The target is a HAD-superfamily P-type transporting ATPase (subfamily IC) from Alcaligenaceae, possibly a single domain: MQIGVLKLAGLETEQCAATLAGALKAINGVNAVEVSFKNSKATVSFNEDQVSSQRLQVAVEDAGYQIAKPVHGEDGACCGGCGG

The starting binder is an antibody Fv: VH: EVQLVESGGGLVQPGGSLRLSCAASGFTFSIFRMNWVRQAPGKGLEWVGEIRSKANSYTTHYAESVKGRFTISRDDSKNSLYLQMNSLKTEDTAVYYCARLNRIKFKGDSGKPDGSPWGQGTTVTVSS VL: DIVMTQTPLSLSVTPGQPASISCKSSQSLLYLNEFYYLNWVLQKPGQSPQRLIYEASLRDSGVPDRFSGSGSGTDFTLKISRVEAEDVGVYYCMQNKELYTFGQGTKLEIK

Predicted starting complex, target first:
């Protein structure tokens, strides 16, 4: 059991955060998810034997969100509107 | 259980149009990219196109062979995926599948792994 | 576009014997220095396709241990350690690193 923190780009609304939380929870091996709209990050509890932190990044991208690159004050956000 | 069910196939003349539907159930349809894949008689699988989620502004991508003639859309409130096919050619004759072609393993609403689900397919025949 | 090339295109195997299918991509399928976005999909006679292997080597749930995937970069292999009658069908490799591309398929038959 590990905890992963993903820095996110392009969270435009709290609905986007809820939708992303649903996508992460749908991943096999994920136990718990918290997505913070305010802090633009997801905290994920997962079974490292079933899923890796890098695979969580794939799921975020497949859901249409971007992982924020560690750049100084700039983001590469591409998330459009979301609903769900 | 996770299901994808295509419908709307049939016989159509060259130059005609047809609209395919795919009904999804057993998973949160709205968060996934969805794809159309086709298989001509006696041939292999050919990717037709994708539509991404609302979070990606429903962005679409198409195989070069169908670009400009086919349009993919979705209605997340109905858990449905659509393929509008215009200016049909005899080489568009195929079984059309809707599919999730995801990179990793997901679980359905039941909490059990759902694989990378495919529908049963619907047959389109373009013939004079 | 990433081109996927399978060999052989047809394979006839005595039950209980091993089988091996090769897939080559025109570009590396490596992502994040860790993942190879190569999938193996089986279409049994009269059925729709179903994924067997994802990320080059990971089995989907319910896929028997006799199926194994391996490879890296541009060269990938699916092995069946002991072919059974239920394994007949057409095997496709498929890349999902950049959009989607299928190989031509390998038809597996029982002798």
């Amino acid at each position: 059991m590990q905890i992963g923190v993903l820095k996110l780009a392009g969270l435009e609304t709290e609905q986007c955060a809820a939708t992303l939380a649903g996508a992460l929870k749908a991943i096999n091996g994920v136990n718990a998810v918290e997505v913070s709209f305010k802090n633009s990050k997801a905290t994920v509890s997962f079974n490292e034997d079933q899923v890796s932190s890098q695979r969580l990044q794939v799921a975020v991208e497949d859901a249409g969100y971007q992982i924020a690159k560690p750049v100084h004050g700039e983001d590469g956000a591409c998330c459009g509107g979301c609903g769900g | 259980e996770v299901q994808l069910v295509e419908s709307g196939g049939g016989l159509v003349q060259p130059g005609g149009s047809l609209r395919l539907s795919c009904a999804a159930s057993g998973f949160t349809f709205s968060i996934f990219r969805m794809n159309w894949v086709r298989q001509a008689p006696g041939k292999g699988l050919e990717w037709v196109g994708e539509i991404r989620s609302k979070a990606n502004s429903y962005t679409t991508h198409y195989a070069e062979s169908v670009k400009g003639r086919f349009t993919i859309s979705r209605d997340d409130s109905k858990n449905s995926l659509y393929l509008q096919m215009n200016s049909l050619k005899t080489e568009d004759t195929a079984v059309y599948y809707c599919a999730r072609l995801n990179r990793i393993k997901f679980k359905g609403d039941s909490g059990k792994p759902d694989g990378s689900p495919w529908g049963q397919g619907t047959t389109v025949t373009v013939s004079s | 576009d990433i081109v996927m090339t399978q060999t052989p295109l047809s394979l006839s195997v005595t039950p209980g014997q091993p089988a091996s299918i090769s897939c080559k991509s025109s570009q590396s399928l490596l992502y994040l220095n860790e993942f190879y976005y190569l999938n193996w999909v089986l279409q049994k006679p009269g059925q729709s396709p179903q994924r067997l292997i994802y990320e080059a080597s990971l089995r989907d749930s319910g896929v028997p241990d006799r199926f194994s995937g391996s490879g890296s970069g541009t060269d990938f292999t699916l092995k069946i350690s002991r072919v059974e009658a239920e394994d007949v069908g057409v095997y496709y490799c498929m890349q999902n690193k950049e959009l989607y591309t299928f190989g031509q398929g390998t038809k597996l038959e029982i002798k």

Binder residues are marked HC (heavy chain) or LC (light chain), unmarked residues belong to the target, and numbering is sequential along each chain. The site spans two helical stretches, Thr19 to Ala26 and Gln54 to Ala63, and the loops following them. Every structure and binding effect described here is computed rather than measured.

The first design changes HC Phe106 to Gly and HC Pro113 to Ser in CDR-H3. The phenylalanine rests against Ala26 and Ile27, while the proline grazes Asn28. Predicted affinity falls sharply, and no reliable pose emerges. Lost packing and a more flexible loop may both contribute.

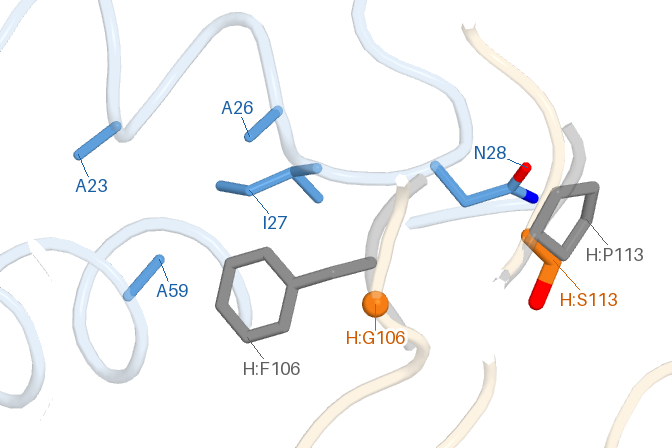
HC Phe106 to Gly and HC Pro113 to Ser are overlaid on the parent pose near Ala26, Ile27 and Asn28, with old side chains gray, new ones orange and target residues blue. Each close-up shows one of several predicted models, with close polar atoms joined by dashes; the text counts only contacts that most of the models share.

HC Arg33 to Thr in CDR-H1 is paired with HC Arg103 to Tyr in CDR-H3. The former arginine forms a salt bridge with Asp62, and the latter brushes Val58 and Asp62. The design scores below the parent sequence and cannot be placed confidently. Removing two positive charges beside an acidic residue is a plausible cause.

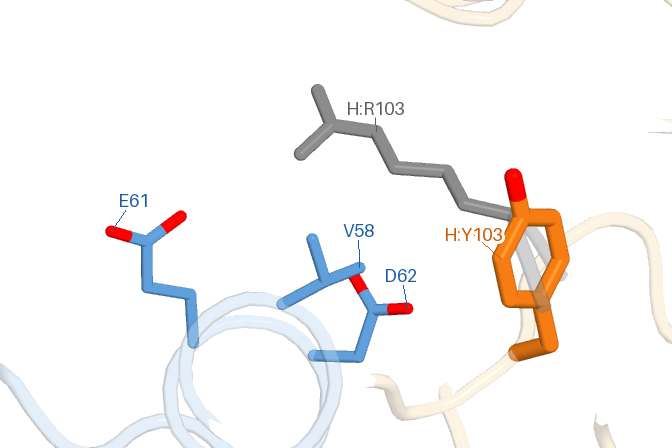
HC Arg103 to Tyr is overlaid on the parent pose near Val58, Glu61 and Asp62.

Another design combines HC Ser57 to Asp, at a CDR-H2 position without steady contacts, with HC Phe106 to Leu beside Ala26 and Ile27. Predicted affinity is essentially unchanged. Leucine keeps both contacts, suggesting that an aliphatic group can serve here, and the aspartate only skims Gly83 and Gly84. Neither mutation is retained.

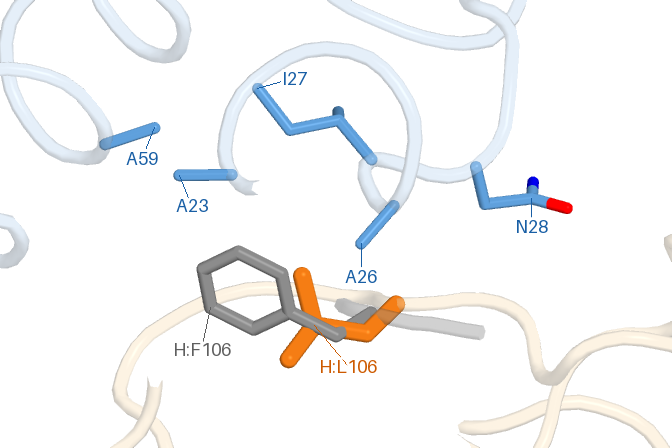
HC Phe106 to Leu is shown with Ala26 and Ile27.

HC Phe106 to Tyr adds a hydroxyl to the ring lying against Ala26 and Ile27. The calculation strongly favors this design, which becomes the parent sequence. Tyrosine touches the same residues, so the contacts do not explain the gain.

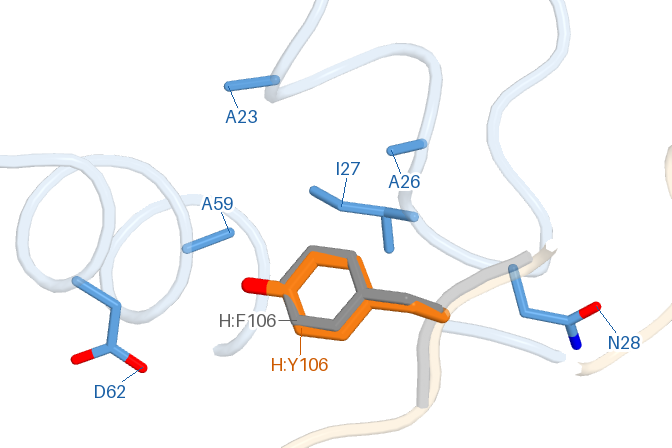
HC Phe106 to Tyr is shown with Ala26, Ile27, Ala59 and Asp62.

HC Lys105 to His and HC Pro113 to Ile both alter neighbors of Asn28. The lysine packs against it and shares a backbone hydrogen bond, while the proline touches it lightly. The pair is predicted to weaken binding greatly. Histidine keeps the bond but loses the packing, which isoleucine takes up. Losing proline's rigidity could matter, although the two effects cannot be separated.

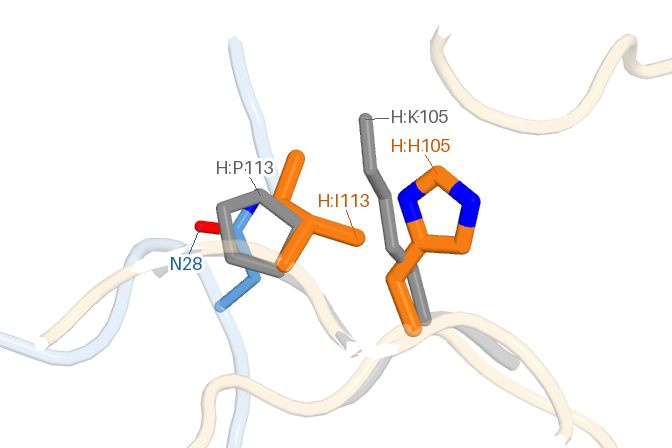
HC Lys105 to His and HC Pro113 to Ile appear beside Asn28.

HC Lys107 to Phe in CDR-H3 accompanies LC Asn96 to Ser in CDR-L3. The lysine lies along Ala26, Ile27 and Asn28 and hydrogen-bonds to the backbones of Ala26 and Val30; the LC asparagine has no steady contact. The design scores far below the parent sequence, with no dependable pose. Phenylalanine's inability to donate a side-chain hydrogen bond may contribute.

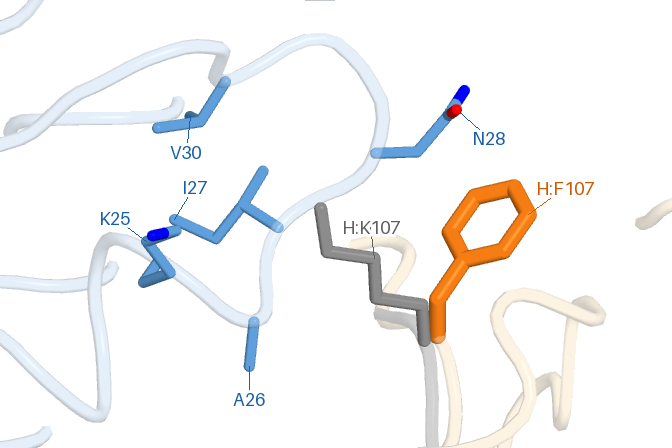
HC Lys107 to Phe is shown with Ala26, Ile27, Asn28 and Val30.

HC Arg103 to Lys changes a residue that now packs against Val58 and forms a salt bridge with Asp62. Predicted affinity falls. Lysine meets Asp62 through packing and a backbone hydrogen bond, but the salt bridge and Val58 contact disappear. Keeping the charge apparently does not guarantee the ion pair.

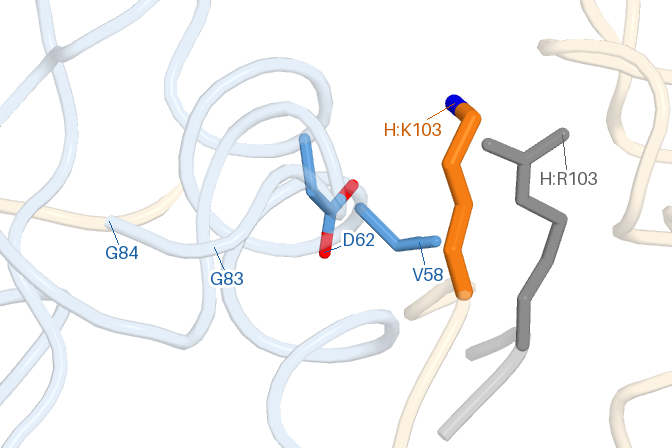
HC Arg103 to Lys appears with Val58 and Asp62.

HC Lys107 to Phe is next made alone, replacing the lysine that reaches from Ala26 to Val30. It is strongly disfavored by the calculation, and the pose is again uncertain. This mutation therefore suffices for a large loss, probably because a rigid ring cannot reproduce lysine's flexible reach and polar tip.

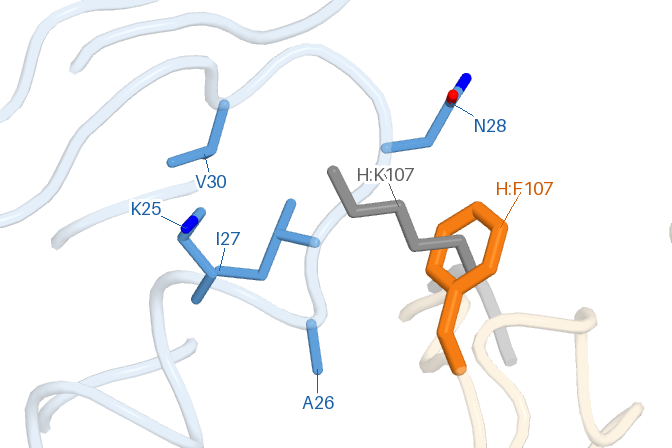
HC Lys107 to Phe is drawn near Lys25 through Asn28 and Val30.

HC Ile31 to Trp enlarges a CDR-H1 residue resting on Ala23. Predicted affinity drops steeply. Tryptophan touches Gly22 and Ala26 as well as Ala23, but its bulk may fit poorly against this helix despite the wider contact.

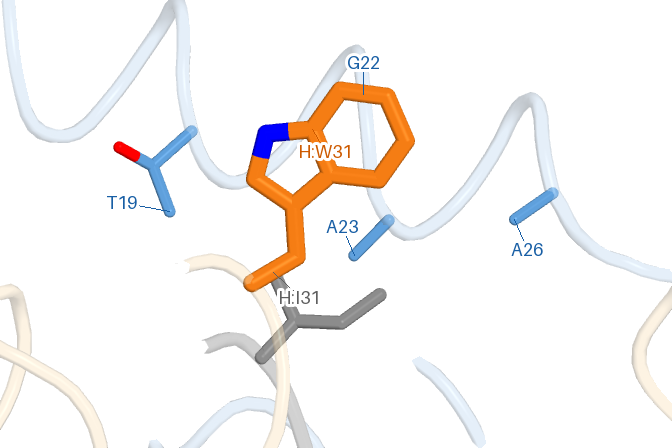
HC Ile31 to Trp is shown with Gly22, Ala23 and Ala26.

HC Ser53 to Thr in CDR-H2 is combined with HC Lys105 to Asp. The serine hydrogen-bonds to the Ala63 backbone, and the lysine holds Asn28 through packing and a backbone bond. Predicted affinity rises, and both mutations enter the parent sequence. With those contacts preserved, threonine adds packing against Ala63 and aspartate adds a hydrogen bond to Asn28. Either addition could account for the gain.

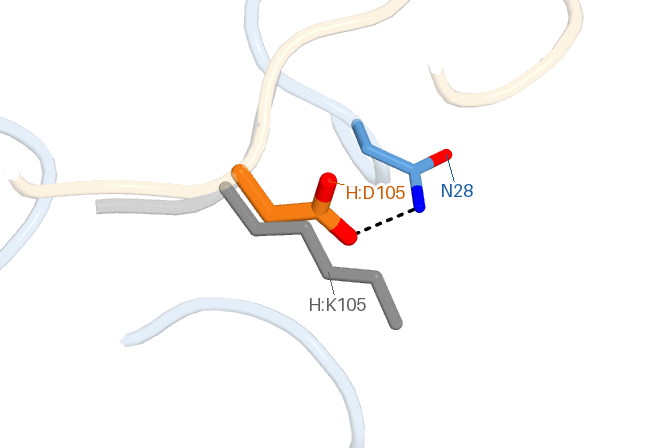
HC Lys105 to Asp appears beside Asn28.

HC Arg103 to Lys is repeated in this background, where the arginine pairs with Asp62 but no longer packs against Val58. The design scores about level with the parent sequence and is not retained. Here lysine keeps the salt bridge and packs against both residues, which may explain why it is tolerated this time.

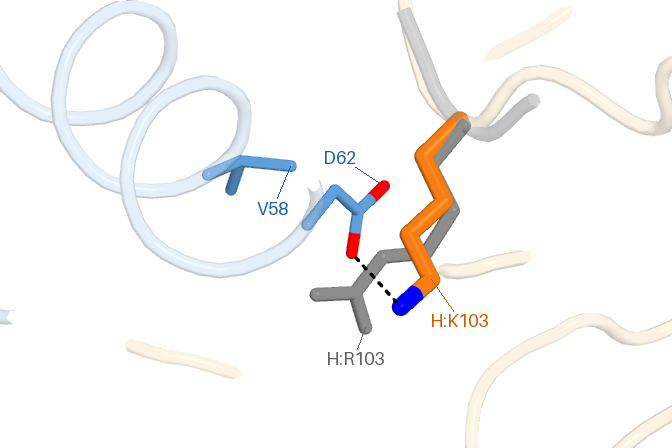
HC Arg103 to Lys is drawn with Val58 and Asp62.

HC Lys107 to Asp reverses the charge of the residue lying across Ala26, Ile27 and Asn28 and bonding to Val30. The mutation is predicted to weaken binding. Aspartate retains the Ala26 backbone bond and hydrogen-bonds to Asn28, but appears too short to cover Ile27 or reach Val30. HC Asp105 also loses its added bond to Asn28.

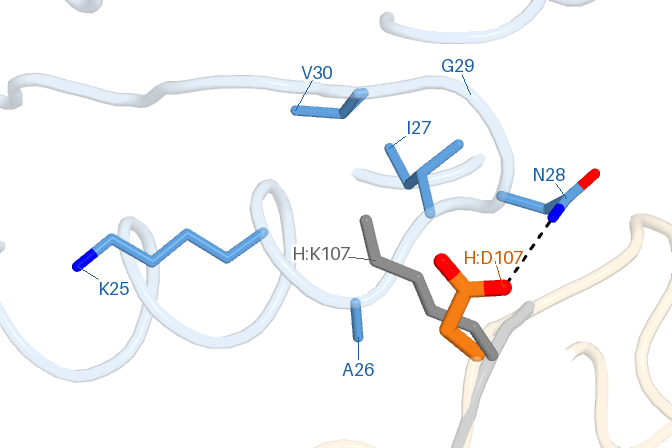
HC Lys107 to Asp is shown with Lys25 through Val30.

HC Ile104 to Leu in CDR-H3 comes with LC Tyr37 to Phe in CDR-L1. The isoleucine contacts Ile27, Arg55 and Ala59, while the tyrosine only grazes Val58. The design scores above the parent sequence and replaces it. Leucine trades Ile27 for Val58, and phenylalanine also settles against Val58. Better burial of this valine by either or both may outweigh the loss of the salt bridge between HC Arg33 and Asp62.

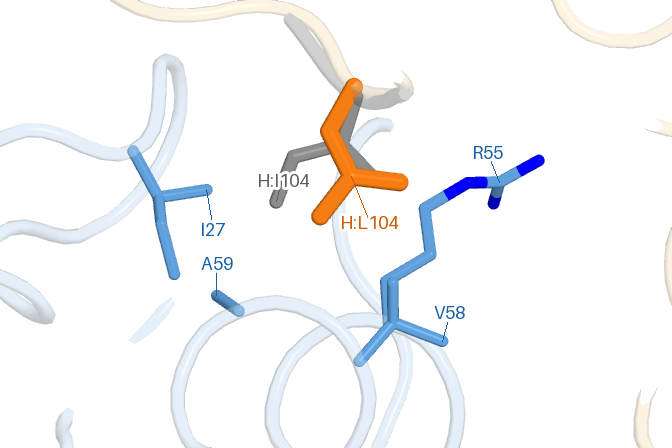
HC Ile104 to Leu is shown with Ile27, Arg55, Val58 and Ala59.

HC Ile31 to Trp, beside Ala23, is now joined by HC Ala55 to Leu, at a CDR-H2 position touching Gly64 and Tyr65. The calculation disfavors the pair. Tryptophan again spreads to Gly22 and Ala26, and leucine extends to Cys16, Thr19 and Ala63, while HC Thr53 loses its Ala63 packing. Crowding is a possible explanation.

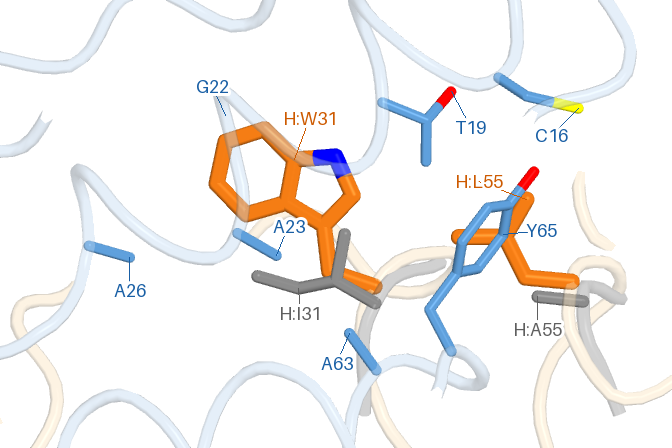
HC Ala55 to Leu and HC Ile31 to Trp appear with Thr19, Ala23, Ala63 and Tyr65.

HC Leu104 to Glu and HC Asp105 to Leu alter adjacent residues, the first contacting Arg55, Val58 and Ala59 and the second Asn28. Predicted affinity falls far below that of the parent sequence. Glutamate keeps only the Ala59 packing and brings a negative charge near Asp62. Leucine keeps the backbone bond to Asn28, but its side chain leaves that residue for Arg55. Repulsion and lost contacts probably both contribute.

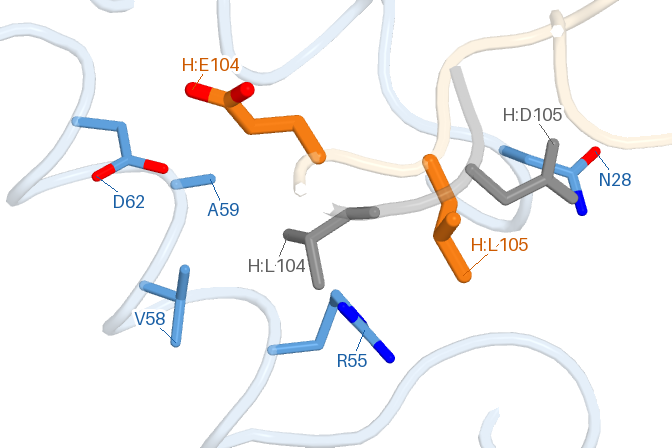
HC Leu104 to Glu and HC Asp105 to Leu appear with Asn28, Arg55, Ala59 and Asp62.

The best design carries HC Ser53 to Thr, HC Ile104 to Leu, HC Lys105 to Asp, HC Phe106 to Tyr and LC Tyr37 to Phe. It scores far above the starting binder, and its interface is predicted with confidence.

Its sequence is: VH: EVQLVESGGGLVQPGGSLRLSCAASGFTFSIFRMNWVRQAPGKGLEWVGEIRTKANSYTTHYAESVKGRFTISRDDSKNSLYLQMNSLKTEDTAVYYCARLNRLDYKGDSGKPDGSPWGQGTTVTVSS VL: DIVMTQTPLSLSVTPGQPASISCKSSQSLLYLNEFYFLNWVLQKPGQSPQRLIYEASLRDSGVPDRFSGSGSGTDFTLKISRVEAEDVGVYYCMQNKELYTFGQGTKLEIK

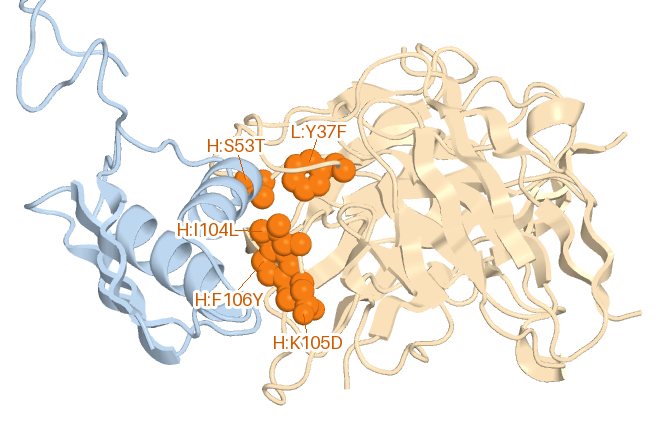
The whole complex shows the target in pale blue and the binder in pale orange, with side chains that differ from the start as orange spheres.

Against this target, the predictions favor a CDR-H3 that engages both helices and the Asn28 loop. It presents a positive charge at HC 103 paired with Asp62, most dependably arginine, and an aliphatic residue at HC 104 against Val58 and Ala59. HC 105 offers a hydrogen-bonding partner for Asn28, HC 106 a tyrosine over Ala26 and Ile27, and HC 107 a lysine reaching the Val30 backbone. Around this core, LC Tyr31, LC Phe35 and LC Phe37 cover Val58, LC Glu55 pairs with Arg55, and HC Arg33 and HC Thr53 bond to the backbones of Asp62 and Ala63, respectively. The preferences at HC 53, HC 104, HC 105 and LC 37 rest on paired mutations only. The predictions disfavor tryptophan at HC 31 and phenylalanine or aspartate at HC 107. Paired mutations also suggest avoiding glycine at HC 106, an acid at HC 104 and replacement of HC Pro113.